# Tuning a nanobody against an MTTase N-terminal domain

The target was the MTTase N-terminal domain of tRNA-2-methylthio-N(6)-dimethylallyladenosine synthase from *Thermosynechococcus vestitus*.

Target sequence: RRYYITTFGCQMNKADSERMAGILEAMGLELAAEPDEADVLLYNTCTIRDNAEQKLYSYLGRQAKRKHQDPNLTLIVAGCVAQQEGEQLLRRVPEVDLVMGPQYANRLGELLEQVWN

Starting nanobody, numbered sequentially along the chain: EVKLVESGGGLVQPGGSLRLSCAASGFGIRVLIMAWYRQTPGKQRDLVADIDLDGNARYGDSVKGRFTISRDNTKNTVYLQMNSLKPEDTAVYYCTAITTDYELPDPYINSWGQGTQVTVSS

Co-folded model of the target and the binder:
Amino acid sequence: RRYYITTFGCQMNKADSERMAGILEAMGLELAAEPDEADVLLYNTCTIRDNAEQKLYSYLGRQAKRKHQDPNLTLIVAGCVAQQEGEQLLRRVPEVDLVMGPQYANRLGELLEQVWN
Amino acid sequence: EVKLVESGGGLVQPGGSLRLSCAASGFGIRVLIMAWYRQTPGKQRDLVADIDLDGNARYGDSVKGRFTISRDNTKNTVYLQMNSLKPEDTAVYYCTAITTDYELPDPYINSWGQGTQVTVSS
Repeated sequence: RRYYITTFGCQMNKADSERMAGILEAMGLELAAEPDEADVLLYNTCTIRDNAEQKLYSYLGRQAKRKHQDPNLTLIVAGCVAQQEGEQLLRRVPEVDLVMGPQYANRLGELLEQVWN
Repeated sequence: EVKLVESGGGLVQPGGSLRLSCAASGFGIRVLIMAWYRQTPGKQRDLVADIDLDGNARYGDSVKGRFTISRDNTKNTVYLQMNSLKPEDTAVYYCTAITTDYELPDPYINSWGQGTQVTVSS
């Protein structure tokens, strides 16, 4: 399986993305060349920018359509927007599998096990 | 892990009724929102209804007044009472649950059932 992380925004988000990439690689996943080649897509989000939420939902809409054709796709939204939106993100985009705040980056592996099991 | 078991689908004549049930099970989970979606071939899944822990429900426009969602929090079970059924209600109905891990408040997982067929013959 391959992963891709799209990082929105600040320096803290980039550090969290690197940490989560390390966790995914320790689980045996490889970095995909682009989002469309990934089996696990993670959007790491920040709330500071006015259009970041709009861009997030646009990307999620495209991936939701793709997931209808490829149900093995795992979609994850992490970071500050995920924390703010919480369960409402899943009500809006039910194709997303996991929503987690930035404090759960270290637990990505165990949360993915719950999603897949 | 979360397991969703749907039941109650079938074949019914127009104007008839069906009641769908879905039980969510899993060790160490808290079930926040349960929902029903439906899908016809070649189309996207549409929300039929969802319901939160407090019993606050919302409905798709095409089913308001005809369908009622309810839940039994002690069994983590959601029900969909479907009355005045029409041929356009024919679809696969999927149960979903938005959950948290009992030990990890804030992470949210959305789980889907296998679906149950509802057919309303004209």

All structures and effects described here were predicted by computation, and none was measured in an experiment.

## Around target R91 and P94

Trial 1 introduced D50->Q and N110->L into the starting nanobody, the first reference, and the model judged the result far less likely to bind. Binder D50 in CDR2 had formed a salt bridge with target R91, while N110 in CDR3 had rested against target L90 and hydrogen-bonded to the backbone of P94 and D97. Removing the charge may have hurt, but the variant could not be placed reliably, so the cause remained uncertain.

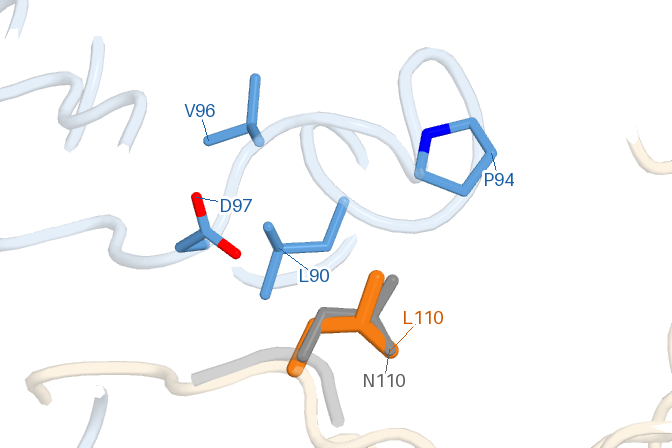
N110->L near target L90, P94 and D97, with the old side chain gray, the new one orange and target residues blue. Only one of the repeated predictions is pictured each time, with dashes for its possible hydrogen bonds; some don't hold up in repeat predictions, and the text doesn't count them.

Trial 2 combined R58->D, D106->M and I109->W, which made binding slightly less likely in the model. Binder D58 replaced a like-charge pairing with a salt bridge to target R91. M106 gave up a hydrogen bond to target Q103 and lay against M100 and Y104, while W109 left target Q114 and V115 for L90 and P94. The nanobody shifted and lost framework contacts, which may have offset the gains.

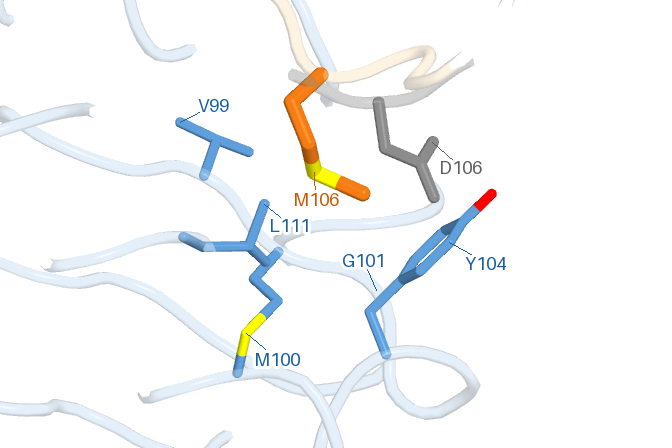
D106->M near target M100 and Y104, with the old binder superimposed on the new pose.

Trial 3 tested D50->E, D101->Y and N110->V, and the predicted likelihood of binding fell sharply. Binder D101 had made no stable contact, so the interactions at stake were those of trial 1. Glutamate preserved the charge at position 50, yet again no dependable complex emerged to explain the loss. The starting design remained the reference.

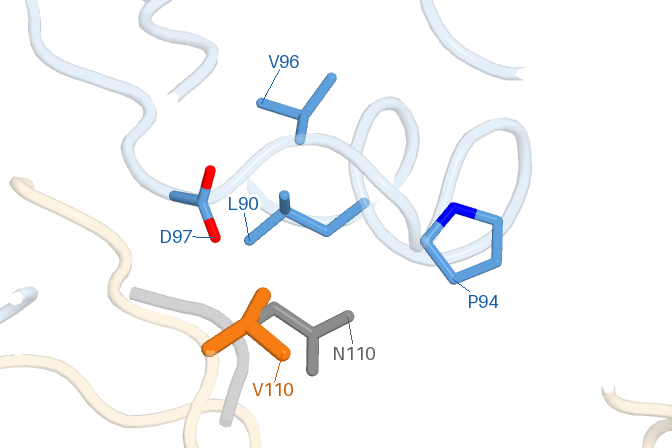
N110->V beside target L90, P94, V96 and D97.

## Target E87 and the surface along CDR3

Trial 4 made I33->T, D106->G and I109->R, giving a design far more likely to bind, by the model. In CDR1, T33 kept isoleucine's contact with target R91 and added hydrogen bonds to E87, whose carboxylate suits a hydroxyl partner. Binder G106 lost the hydrogen bond to target Q103 and only grazed V99 and Y104. R109 stayed against target V115 and hydrogen-bonded to Q114. Better polar pairing plausibly helped, although no substitution was isolated. This design became the reference.

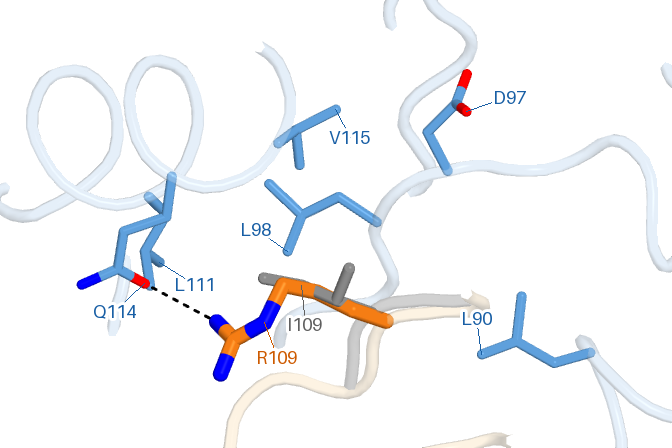
I109->R among target L111, Q114 and V115.

Trial 5 brought in P105->G, P107->I and N110->F, and the variant was predicted less likely to bind. Binder G105 retained a backbone hydrogen bond to target Y104, and I107 still touched Y104 and L111. F110 lay against target L90 and P94 without asparagine's hydrogen bond, and binder W112 lost contact with P94. The bulky ring, or greater loop flexibility without the prolines, could have been responsible. The reference was kept.

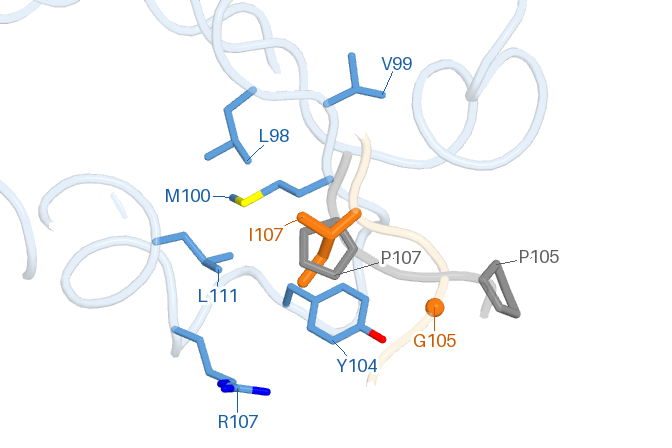
P107->I and P105->G near target M100, Y104 and L111.

Trial 6 combined L53->E, D54->G and P107->V, and binding became slightly more likely in the model. Binder positions 53 and 54 had no lasting target contact before or after, and V107 met target Y104 and L111 as proline had. Elsewhere, binder G106 and W112 gained hydrogen bonds to the backbone of target G101 and P94, respectively, while binder D52 lost a salt bridge to R91. A subtle settling of CDR3 may explain the gain. All three substitutions entered the reference.

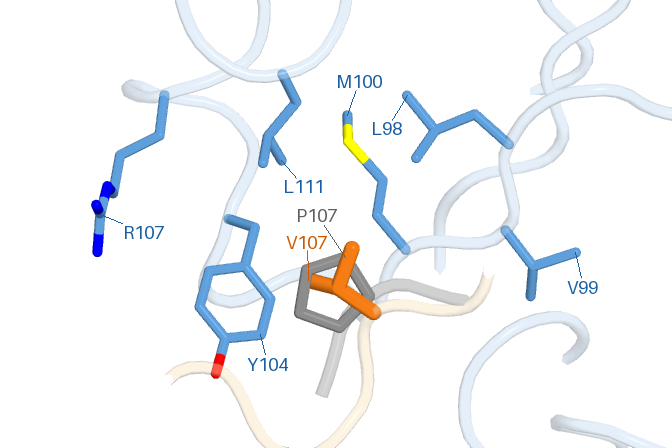
P107->V beside target M100, Y104 and L111.

## The patch at target Y104, R107 and L111

Trial 7 introduced L32->Y, L104->M and P105->D, leaving the nanobody far less likely to bind, by the model. Binder M104 extended leucine's contact with target Y104 to R107 and L111, and D105 added a backbone hydrogen bond to target Q103. However, Y32 lost leucine's contact with target E87, and neighbouring T33 lost its backbone hydrogen bond to E87 and its packing against R91. Disruption of CDR1 was a plausible cause, though replacing P105 could also have mattered.

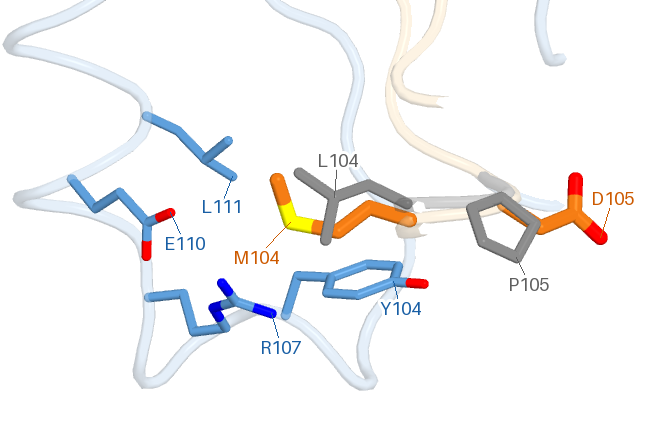
L104->M and P105->D facing target Y104, R107 and L111.

Trial 8 applied R58->T, L104->Y and P105->M to the same reference, and the predicted chance of binding dropped. The new tyrosine touched target Y104, R107 and L111 and hydrogen-bonded to R107 and E110, while M105 preserved proline's backbone hydrogen bond. The short T58 scarcely reached target R91, losing arginine's hydrogen bond to its backbone. That loss, or the loss of proline's rigidity, may have outweighed the added contacts.

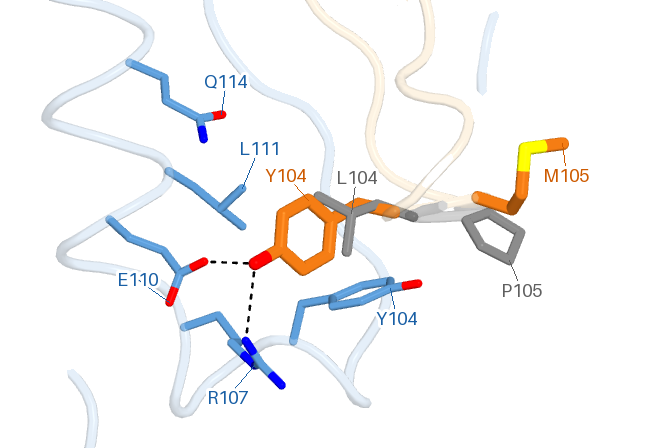
L104->Y and P105->M near target Y104, R107, E110 and L111.

Trial 9 paired N56->R with L104->M, and the model found the variant about as likely to bind as the reference, which stayed in place. Binder position 56 made no persistent contact in either form. M104 again spread from target Y104 to R107 and L111, suggesting that wider coverage of this patch offered little by itself.

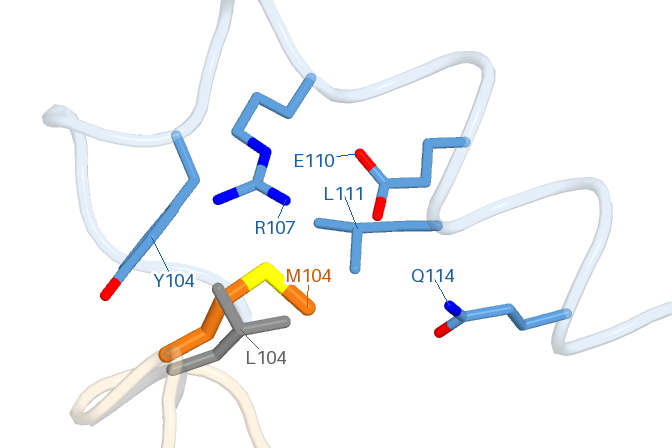
L104->M beside target Y104, R107 and L111.

## Target G86 to V99 and its neighbours

Trial 10 tested L104->F and Y108->Q, with essentially no change in the predicted likelihood of binding. Binder F104 reached target R107 as well as Y104. Q108 lost tyrosine's contact with target E87 but still touched G86 and kept the backbone hydrogen bond to V99. Such a bond needs no particular side chain, which may explain the tolerance. Neither substitution was carried forward.

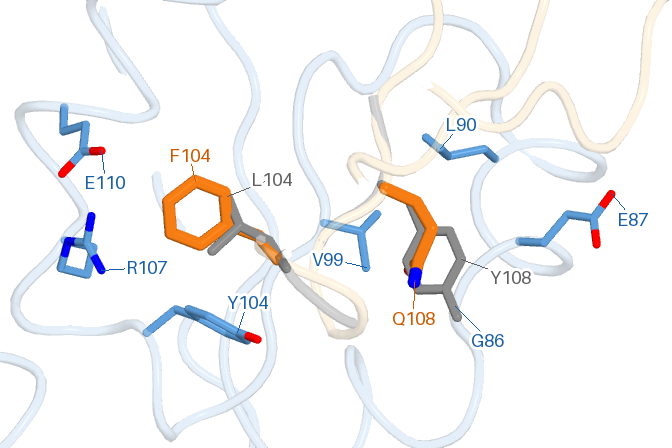
Y108->Q and L104->F with target G86, E87, V99, Y104 and R107.

Trial 11 made D50->E, D52->Y and Y108->F, and the model rated binding slightly less likely. Binder F108 reproduced tyrosine's contacts, and Y52 leaned on target R91, which aspartate had only brushed. E50, although still acidic, lost the salt bridge to R91. Side-chain length therefore seemed to matter at position 50, unless the nearby Y52 had interfered. The reference stood.

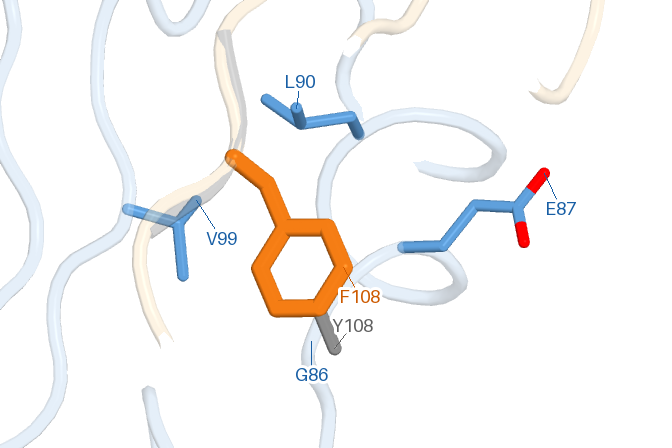
Y108->F among target G86, E87, L90 and V99.

Trial 12 combined R58->E, Y108->S and N110->Y, producing a design predicted far less likely to bind. Binder E58 traded a hydrogen bond to the backbone of target R91 for a salt bridge. S108 kept the backbone bond to target V99 but no longer covered G86 and E87, and Y110 touched L90 and P94 without asparagine's hydrogen bond. Framework contacts with target P94 and H68 also disappeared. As in trial 2, matching the charge of R91 did not rescue the combination.

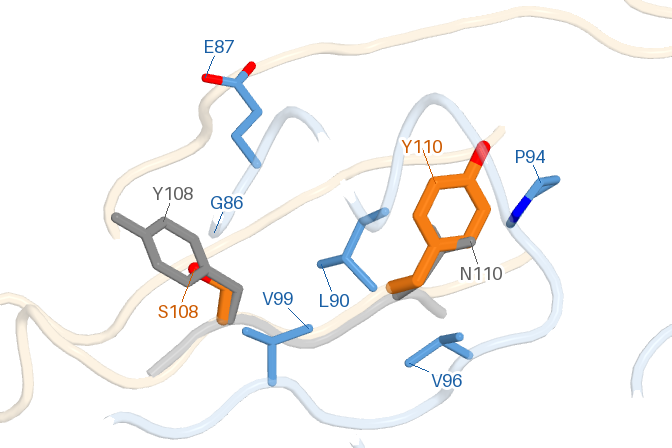
Y108->S and N110->Y near target G86, E87, L90, P94 and V99.

Trial 13 added L104->M and N110->I to the unchanged reference, making it slightly more likely to bind, by the model. Binder M104 again spanned target Y104, R107 and L111. I110 kept the contact with target L90 and exchanged a hydrogen bond for nonpolar contact with P94, to which binder W112 also lost its hydrogen bond. Given the neutral result of trial 9, isoleucine's fit to this hydrophobic surface was the likelier contributor. This design became the reference.

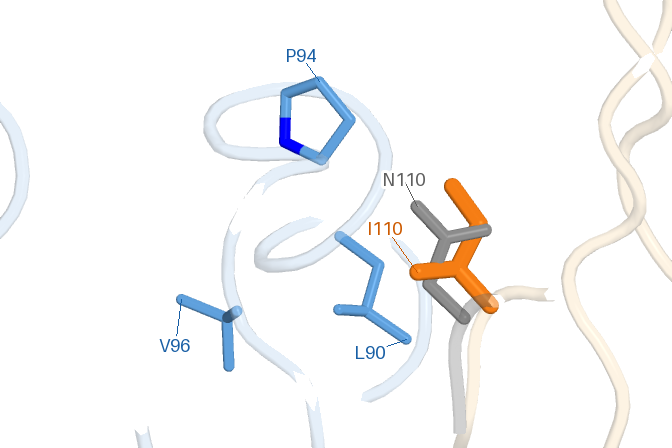
N110->I beside target L90, P94 and V96.

Trial 14 introduced L32->K, G106->T and Y108->S, and the computed likelihood of binding slipped slightly. Binder K32 still lay against target E87, and T106 kept the backbone bond to G101 while reaching Q83. S108 again lost contact with target G86 and E87, and binder R109 lost its hydrogen bond to Q114. These losses may have outweighed a new salt bridge between binder E103 and target R107.

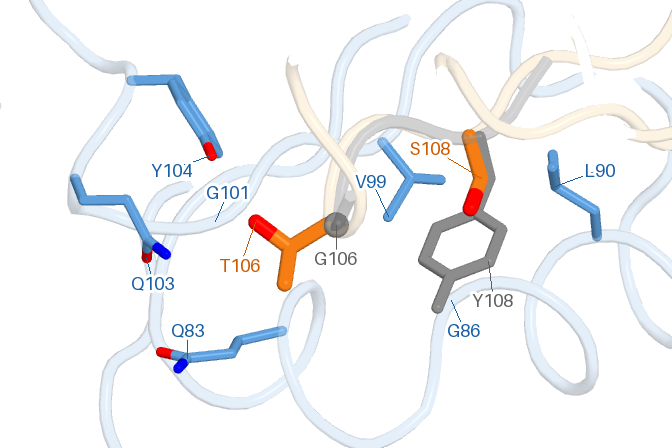
Y108->S and G106->T near target Q83, G86, V99 and G101.

## The interface as a whole

The best design came from trial 13 and was predicted far more likely to bind than the start, with a confidently modelled interface. It carried I33->T, L53->E, D54->G, L104->M, D106->G, P107->V, I109->R and N110->I.

Final sequence: EVKLVESGGGLVQPGGSLRLSCAASGFGIRVLTMAWYRQTPGKQRDLVADIDEGGNARYGDSVKGRFTISRDNTKNTVYLQMNSLKPEDTAVYYCTAITTDYEMPGVYRISWGQGTQVTVSS

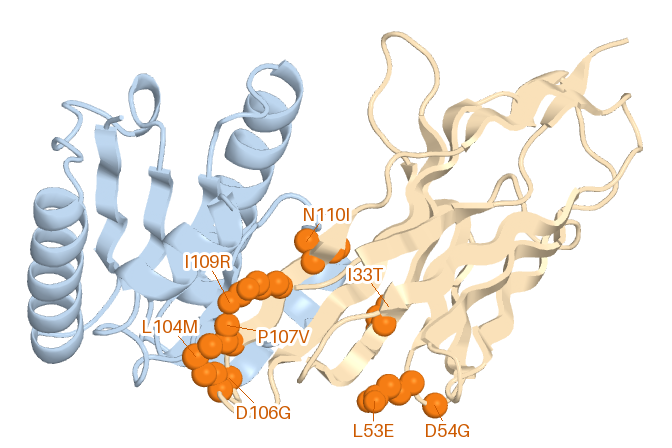
The final complex, with the target pale blue, the binder pale orange and side chains that differ from the start as orange spheres.

The predictions favored polar partners for the target's polar side chains: binder T33 at E87, D50 at R91 and R109 at Q114. The largest gain came when T33, G106 and R109 arrived together. Along CDR3, they favored backbone hydrogen bonds from binder P105, G106 and Y108 to target Y104, G101 and V99, respectively. Medium-sized nonpolar side chains completed the interface, with binder L32 and I98 at target E87, V107 at Y104 and L111, and I110 at L90 and P94. Binder position 104 accepted leucine, methionine or phenylalanine, and position 108 tolerated glutamine.

The predictions disfavored designs that replaced binder D50, R58 or P105, or that carried tyrosine at 32, serine at 108 or an aromatic ring at 110. Hydrophobicity at 110 was no guarantee, since leucine and valine there fared very poorly alongside changes to D50. Each of these cautions came from combined substitutions, so none established the effect of a single residue.